# Minibinder mutations against a Burkholderiales decarboxylase

The target was a decarboxylase from Burkholderiales.

Target sequence: MSDAHTPLSGAAILDALKSAEIEYVISVPDLTTSDGVLRPLATDPQLKLLRVCREEEAIGICAGLLAGGKRAAILIQYTGFLASMNAIRAIAMEYRQPICMLVGLLFADAPEDPRQSANYGVNRMIPLIEAMGMPYRLARNTDEAAAIAPAITRAFDLSEPLTVLITRYPGA

Starting binder: MRFRMIEPSDDPRVQALAFMALGVAYGGEPVSIKLGGKYRLEVTQDEDGTLTARLFQISDDGETEELIAEVQLEEVKD

The predicted pose of the binder on its target:
Amino acid sequence: MSDAHTPLSGAAILDALKSAEIEYVISVPDLTTSDGVLRPLATDPQLKLLRVCREEEAIGICAGLLAGGKRAAILIQYTGFLASMNAIRAIAMEYRQPICMLVGLLFADAPEDPRQSANYGVNRMIPLIEAMGMPYRLARNTDEAAAIAPAITRAFDLSEPLTVLITRYPGA
Amino acid sequence: MRFRMIEPSDDPRVQALAFMALGVAYGGEPVSIKLGGKYRLEVTQDEDGTLTARLFQISDDGETEELIAEVQLEEVKD
């Protein structure tokens, strides 16, 4: 059986992080979001994976790395975003730090528009992000995954946070 | 690398500052850098490994700063 194009390539996500000169990726050690991203990231020679206990810790650690001149991004699931909203409010929004969060939306039941998900937490993500005034993008397919790189670069240039909602399970 | 607050605090601002200090330590260099144009983060590490982090709010005219949070972290041995 031939390996047809996947709608969302994990390799394209990793390539985008490298193109944006991300050096560190911070993730929760348990139940991370993506076999197509986290597993190959853990063995990638250019990216350093930092596993933390709670997602709110990741927000602070990311900001500290950025302050030290190291580009970093966060890889979490939507539940981690929800659990971290106060840290996001304080560090990303009020301090205007270019905290770039790649946020996996479980279930993948409404990949074109997460507002249509049957899962309550998933269908609330976009409304909540918009209420915070947080810049965000969807990564629904490989082309949108590739577009993450210039979006992250713009976030660093403007010193603005960015959330990327990953709406499908990335493939290898 | 393990650190703890010398004076423990449940204040969310102090806790956030402590995690930022850890991030600076992972990067390996002390910092003094503006955050969003309105704040300055200062993190240093002395010879015994103690991290000191300070967050200042910068006045609108840029001439003065107010210390709004401070934390010290000591390395946990074993």

All structures and binding changes described here were computed predictions, not laboratory measurements.

## Mutant 1

The R13F/F19R/Y39L/L55V mutant was predicted to bind far worse than the starting design. Binder Arg19 kept phenylalanine's contacts and formed a salt bridge with target Glu57, while Phe13 made no lasting contact. However, the shortened side chains at binder positions 39 and 55 no longer packed against target Tyr95, a loss that may have outweighed the salt bridge.

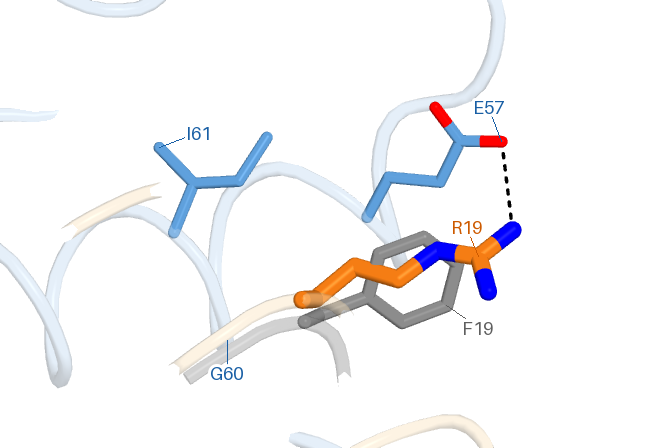
F19R near target Glu57, Gly60 and Ile61, with the old side chain gray, the new one orange and target residues blue. Dashes in these pictures mark polar contacts in a single prediction; the text goes by what most predictions agree on, which may be fewer bonds.

## Mutant 2

With G27Y in place, the binder was predicted to outperform the starting design. Binder Gly27 had only grazed target Leu65 and Lys70. Tyrosine packed against target Leu65 and Gly68 and hydrogen-bonded to the backbone of Gly64 and Gly68, probably filling space that glycine left empty. This mutant became the best design so far.

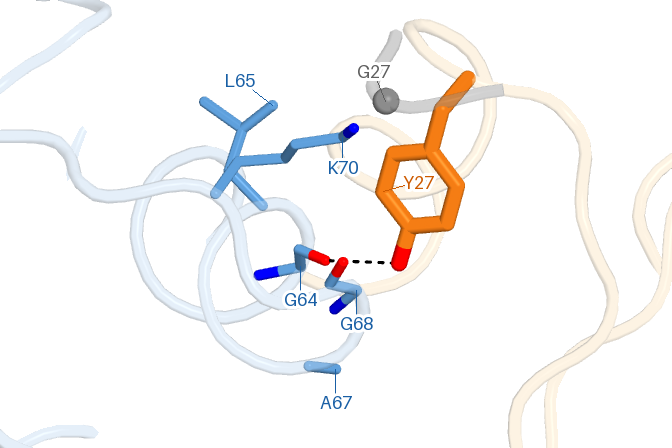
G27Y beside target Gly64, Leu65, Gly68 and Lys70.

## Mutant 3

Versus the best design so far, A16S/M20L/G23L/L35F was predicted to bind far worse. Binder Ala16 and Met20 had contacted target Ile91, Met20 and Leu35 had met target Tyr95, and Gly23 had lain near target Gly64. Leucine at position 23 may have crowded the target helix, but the mutant could not be placed reliably.

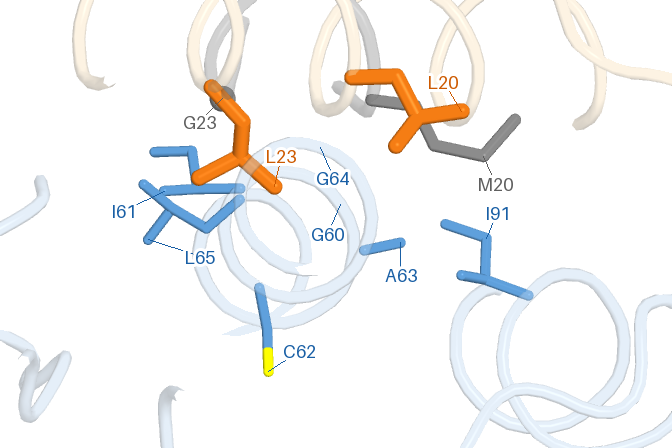
M20L and G23L laid onto the earlier design's pose, near target Gly60, Ile61, Gly64 and Ile91.

## Mutant 4

Predicted binding, given V24Y alone, dropped sharply. Both valine and tyrosine at binder position 24 only brushed target Gly64, so the contacts did not explain the loss. The ring may have been too bulky for this spot.

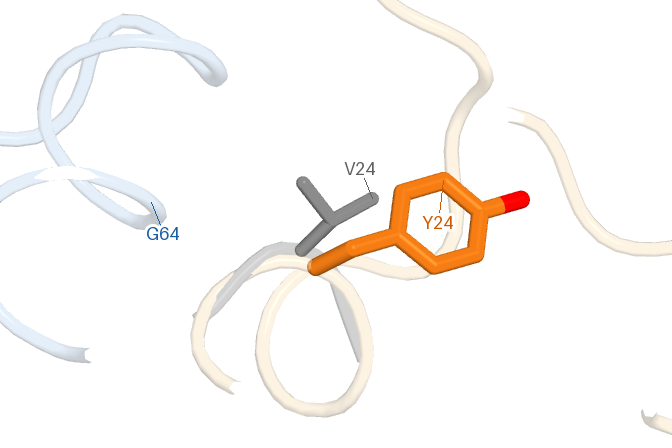
V24Y next to target Gly64.

## Mutant 5

Adding G23I, V24Y, G36I and Y39F was expected to make binding much weaker. Binder Gly36 had shared a backbone hydrogen bond with target Tyr95, against which binder Tyr39 packed; the mutant's contacts were uncertain. V24Y had already been damaging alone, though branched isoleucines might also have fitted poorly in place of the two glycines.

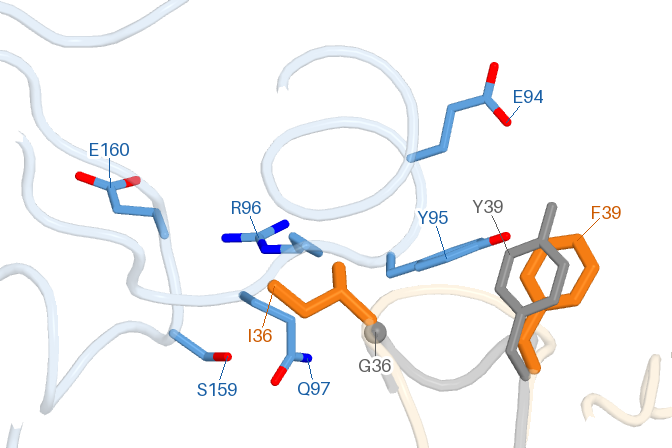
G36I and Y39F laid onto the earlier design's pose, near target Tyr95, Arg96 and Gln97.

## Mutant 6

The G23L/I33E combination was assessed as strongly detrimental to predicted binding. No dependable complex emerged. Binder Ile33 had covered target Ala67, whose methyl group could offer glutamate no polar partner. Leucine in place of binder Gly23 may also have held the helices apart.

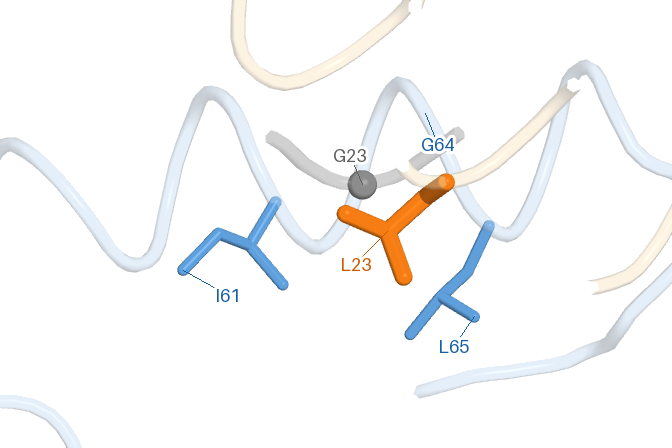
G23L facing target Ile61, Gly64 and Leu65.

## Mutant 7

With L35T and G36N in place, the binder fell far short of the best design so far in the predictions. Binder Leu35 had rested against target Tyr95 and Gln97, beside the backbone hydrogen bond from binder Gly36. The new arrangement was unresolved, but threonine offered less nonpolar surface, and asparagine may have altered the loop.

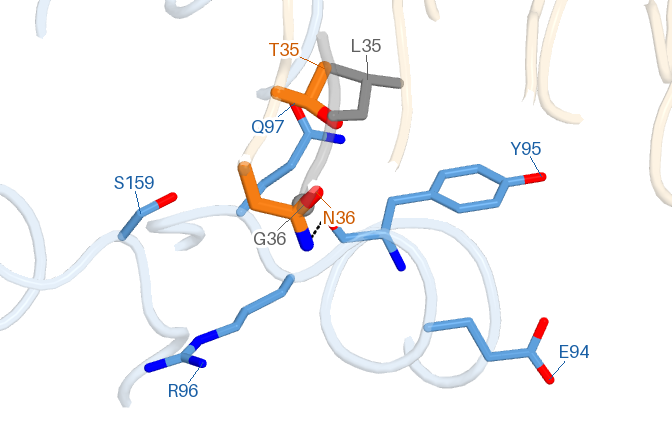
G36N and L35T near target Tyr95, Arg96 and Gln97.

## Mutant 8

Compared with the best design so far, M20W/V24Q/Y26W/Y39F was computed to bind far worse. Binder Met20 had fitted among target Gly60, Ala63, Ile91 and Tyr95, and binder Tyr26 against target Leu50, Ile61 and Leu65. Bulky tryptophans may have overfilled these sites, although there was no trustworthy pose to confirm it.

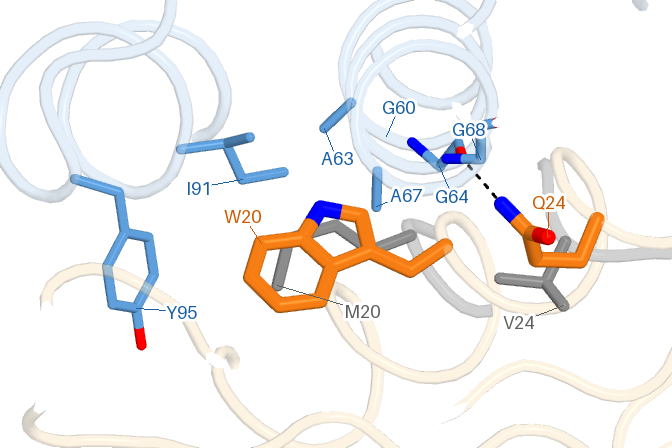
M20W and V24Q near target Gly60, Ala63, Gly64 and Tyr95.

## Mutant 9

Modelled binding fell steeply with Y27M and L55Y. The binder's placement became uncertain. Methionine lacked the hydroxyl with which binder Tyr27 could bond to the target backbone, while tyrosine added bulk where binder Leu55 had met target Tyr95. Either could have contributed.

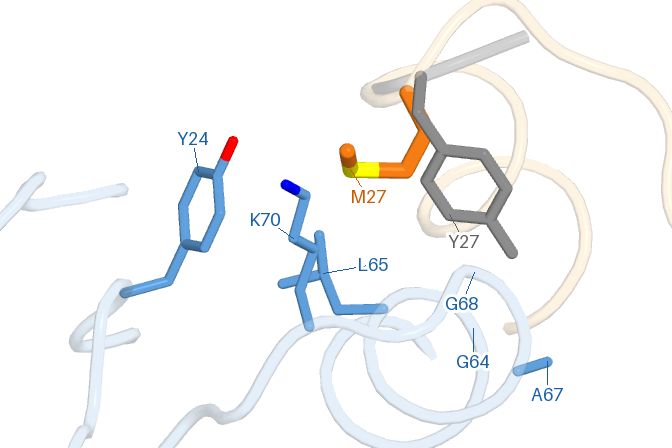
Y27M near target Gly64, Leu65 and Gly68.

## Mutant 10

Introducing L22R, V31I, I33A and G36S was predicted to weaken binding greatly. Binder Arg22 stayed against target Ile61 and gained a salt bridge with Glu57. Binder Ile31 and Ala33 still touched target Ala67, and binder Ser36 hydrogen-bonded to the backbone of target Tyr95. These seemingly favorable contacts left the loss unexplained.

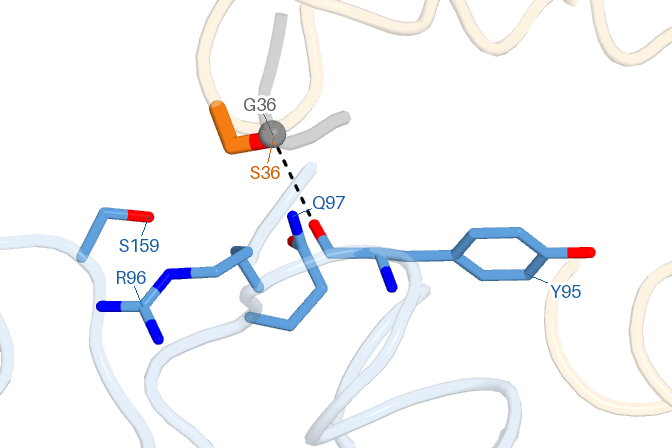
G36S beside target Tyr95, Arg96 and Gln97.

## Mutant 11

For A16Y/G23V, the computed verdict was a large loss of binding. Binder Ala16 had packed against target Ile91, while binder Gly23 had skimmed target Ile61, Gly64 and Leu65. Both mutations added bulk to the helix face, suggesting crowding, but no reliable complex showed where.

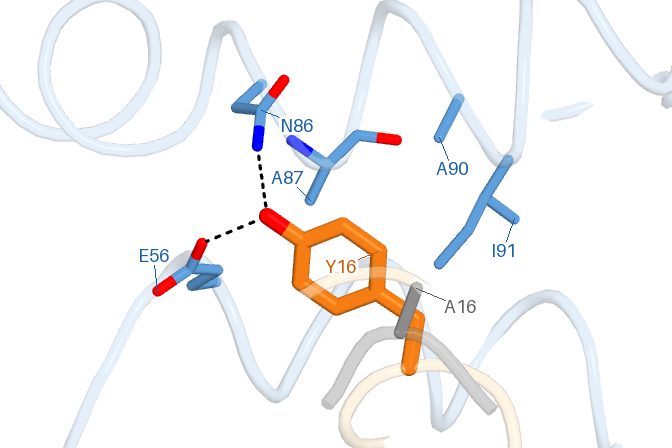
A16Y near target Ala87, Ala90 and Ile91.

## Mutant 12

Carrying M20Q, L22P, L35E and L55V, the binder was predicted to fare far worse than the best design so far. Its contacts could not be established. Binder Met20, Leu35 and Leu55 had all touched target Tyr95, and their replacements were polar, charged and shorter, respectively. Proline may also have distorted the binder helix.

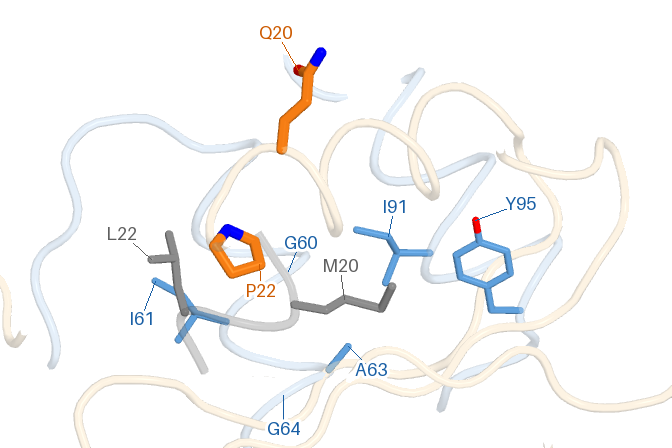
M20Q and L22P laid onto the earlier design's pose, near target Gly60, Ile61 and Tyr95.

## Mutant 13

Against the best design so far, F3W/L22T showed far worse predicted binding. Binder position 3 made no persistent target contact before or after, and Thr22 kept leucine's contact with target Ile61. A backbone hydrogen bond between binder Phe19 and target Ile61 disappeared, perhaps because threonine, a poorer helix former, shifted the helix.

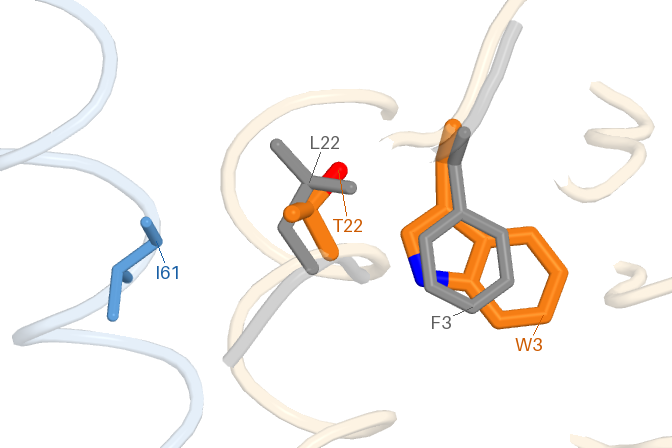
L22T and F3W, shown with target Ile61.

## Mutant 14

Predicted binding, given A16Q and F19N, rose. Binder Gln16 retained alanine's contact with target Ile91 and also reached Ala87. Binder Asn19 exchanged a contact with target Glu56 for one with Gly60, keeping Glu57 and the backbone hydrogen bond to Ile61. Glutamine's reach or a small amide beside the acidic target residues may have helped, but neither mutation was tested alone. Both were carried forward.

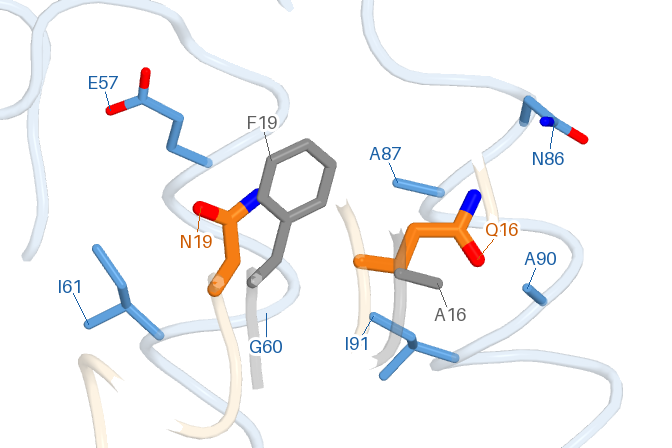
F19N and A16Q near target Glu57, Gly60, Ala87 and Ile91.

## Mutant 15

Adding Q16S and L35Q was expected to leave binding much weaker. No convincing pose emerged. Serine was probably too short to span target Ala87 and Ile91 as binder Gln16 had, and glutamine may have suited the ring of target Tyr95 less well than binder Leu35.

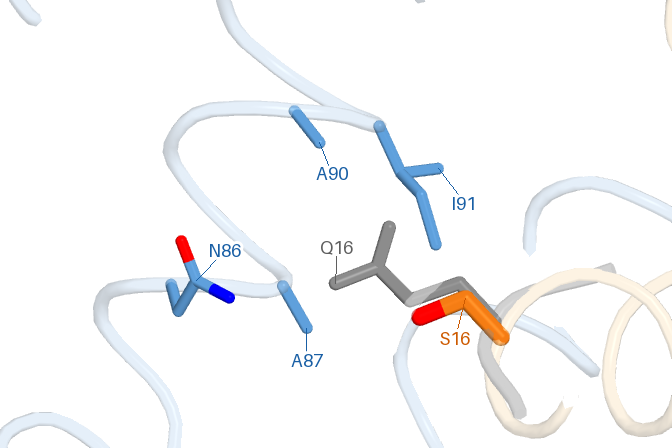
Q16S near target Ala87 and Ile91.

## Mutant 16

The Y27V/I33A/G37D/T50I combination was assessed as beneficial to predicted binding. Binder Asp37 formed a salt bridge with target Arg96, where glycine had made no stable contact. Binder Val27 lost tyrosine's hydrogen bonds but still packed against target Leu65, Gly68 and Lys70. Binder Ala33 stayed on target Ala67, and binder position 50 remained out of steady contact. The salt bridge was a plausible but unisolated source of the gain, and all four mutations were kept.

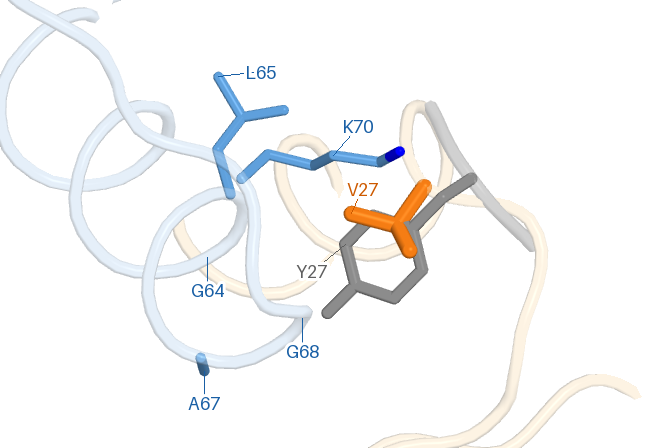
Y27V beside target Leu65, Gly68 and Lys70.

## The final design and what the target favored

Mutant 16 was the best overall, with a confidently modelled interface and far better predicted binding than the start. Its net mutations were A16Q, F19N, G27V, I33A, G37D and T50I.

Final binder: MRFRMIEPSDDPRVQQLANMALGVAYVGEPVSAKLGDKYRLEVTQDEDGILTARLFQISDDGETEELIAEVQLEEVKD

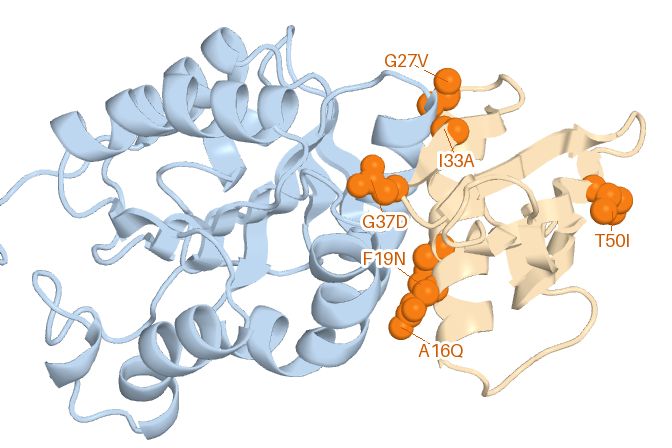
The final complex, with the target pale blue, the binder pale orange and side chains that differ from the start as orange spheres.

The predictions favored a binder helix lying closely along target Glu57 to Gly68. That helix carried the amides Gln16 and Asn19, flexible Met20 against target Gly60 and Ala63, Leu22 against target Ile61, and Tyr26 against target Leu50. Binder position 27 benefited from a side chain reaching target Leu65 and Gly68, with tyrosine's hydrogen bonds apparently dispensable.

Beyond the helix, they favored small nonpolar binder residues at 31 and 33 over target Ala67, and hydrophobic binder Leu35 and Tyr39 around target Tyr95. In the binder loop, Gly36 supplied a backbone hydrogen bond and acidic Asp37 paired with target Arg96.

The clearest thing to avoid was tyrosine at binder position 24. Enlarging binder Gly23, replacing binder Met20 or disturbing the packing around target Tyr95 also accompanied large predicted losses, though always alongside other mutations. Salt bridges to target Glu57 did not rescue either mutant that formed them.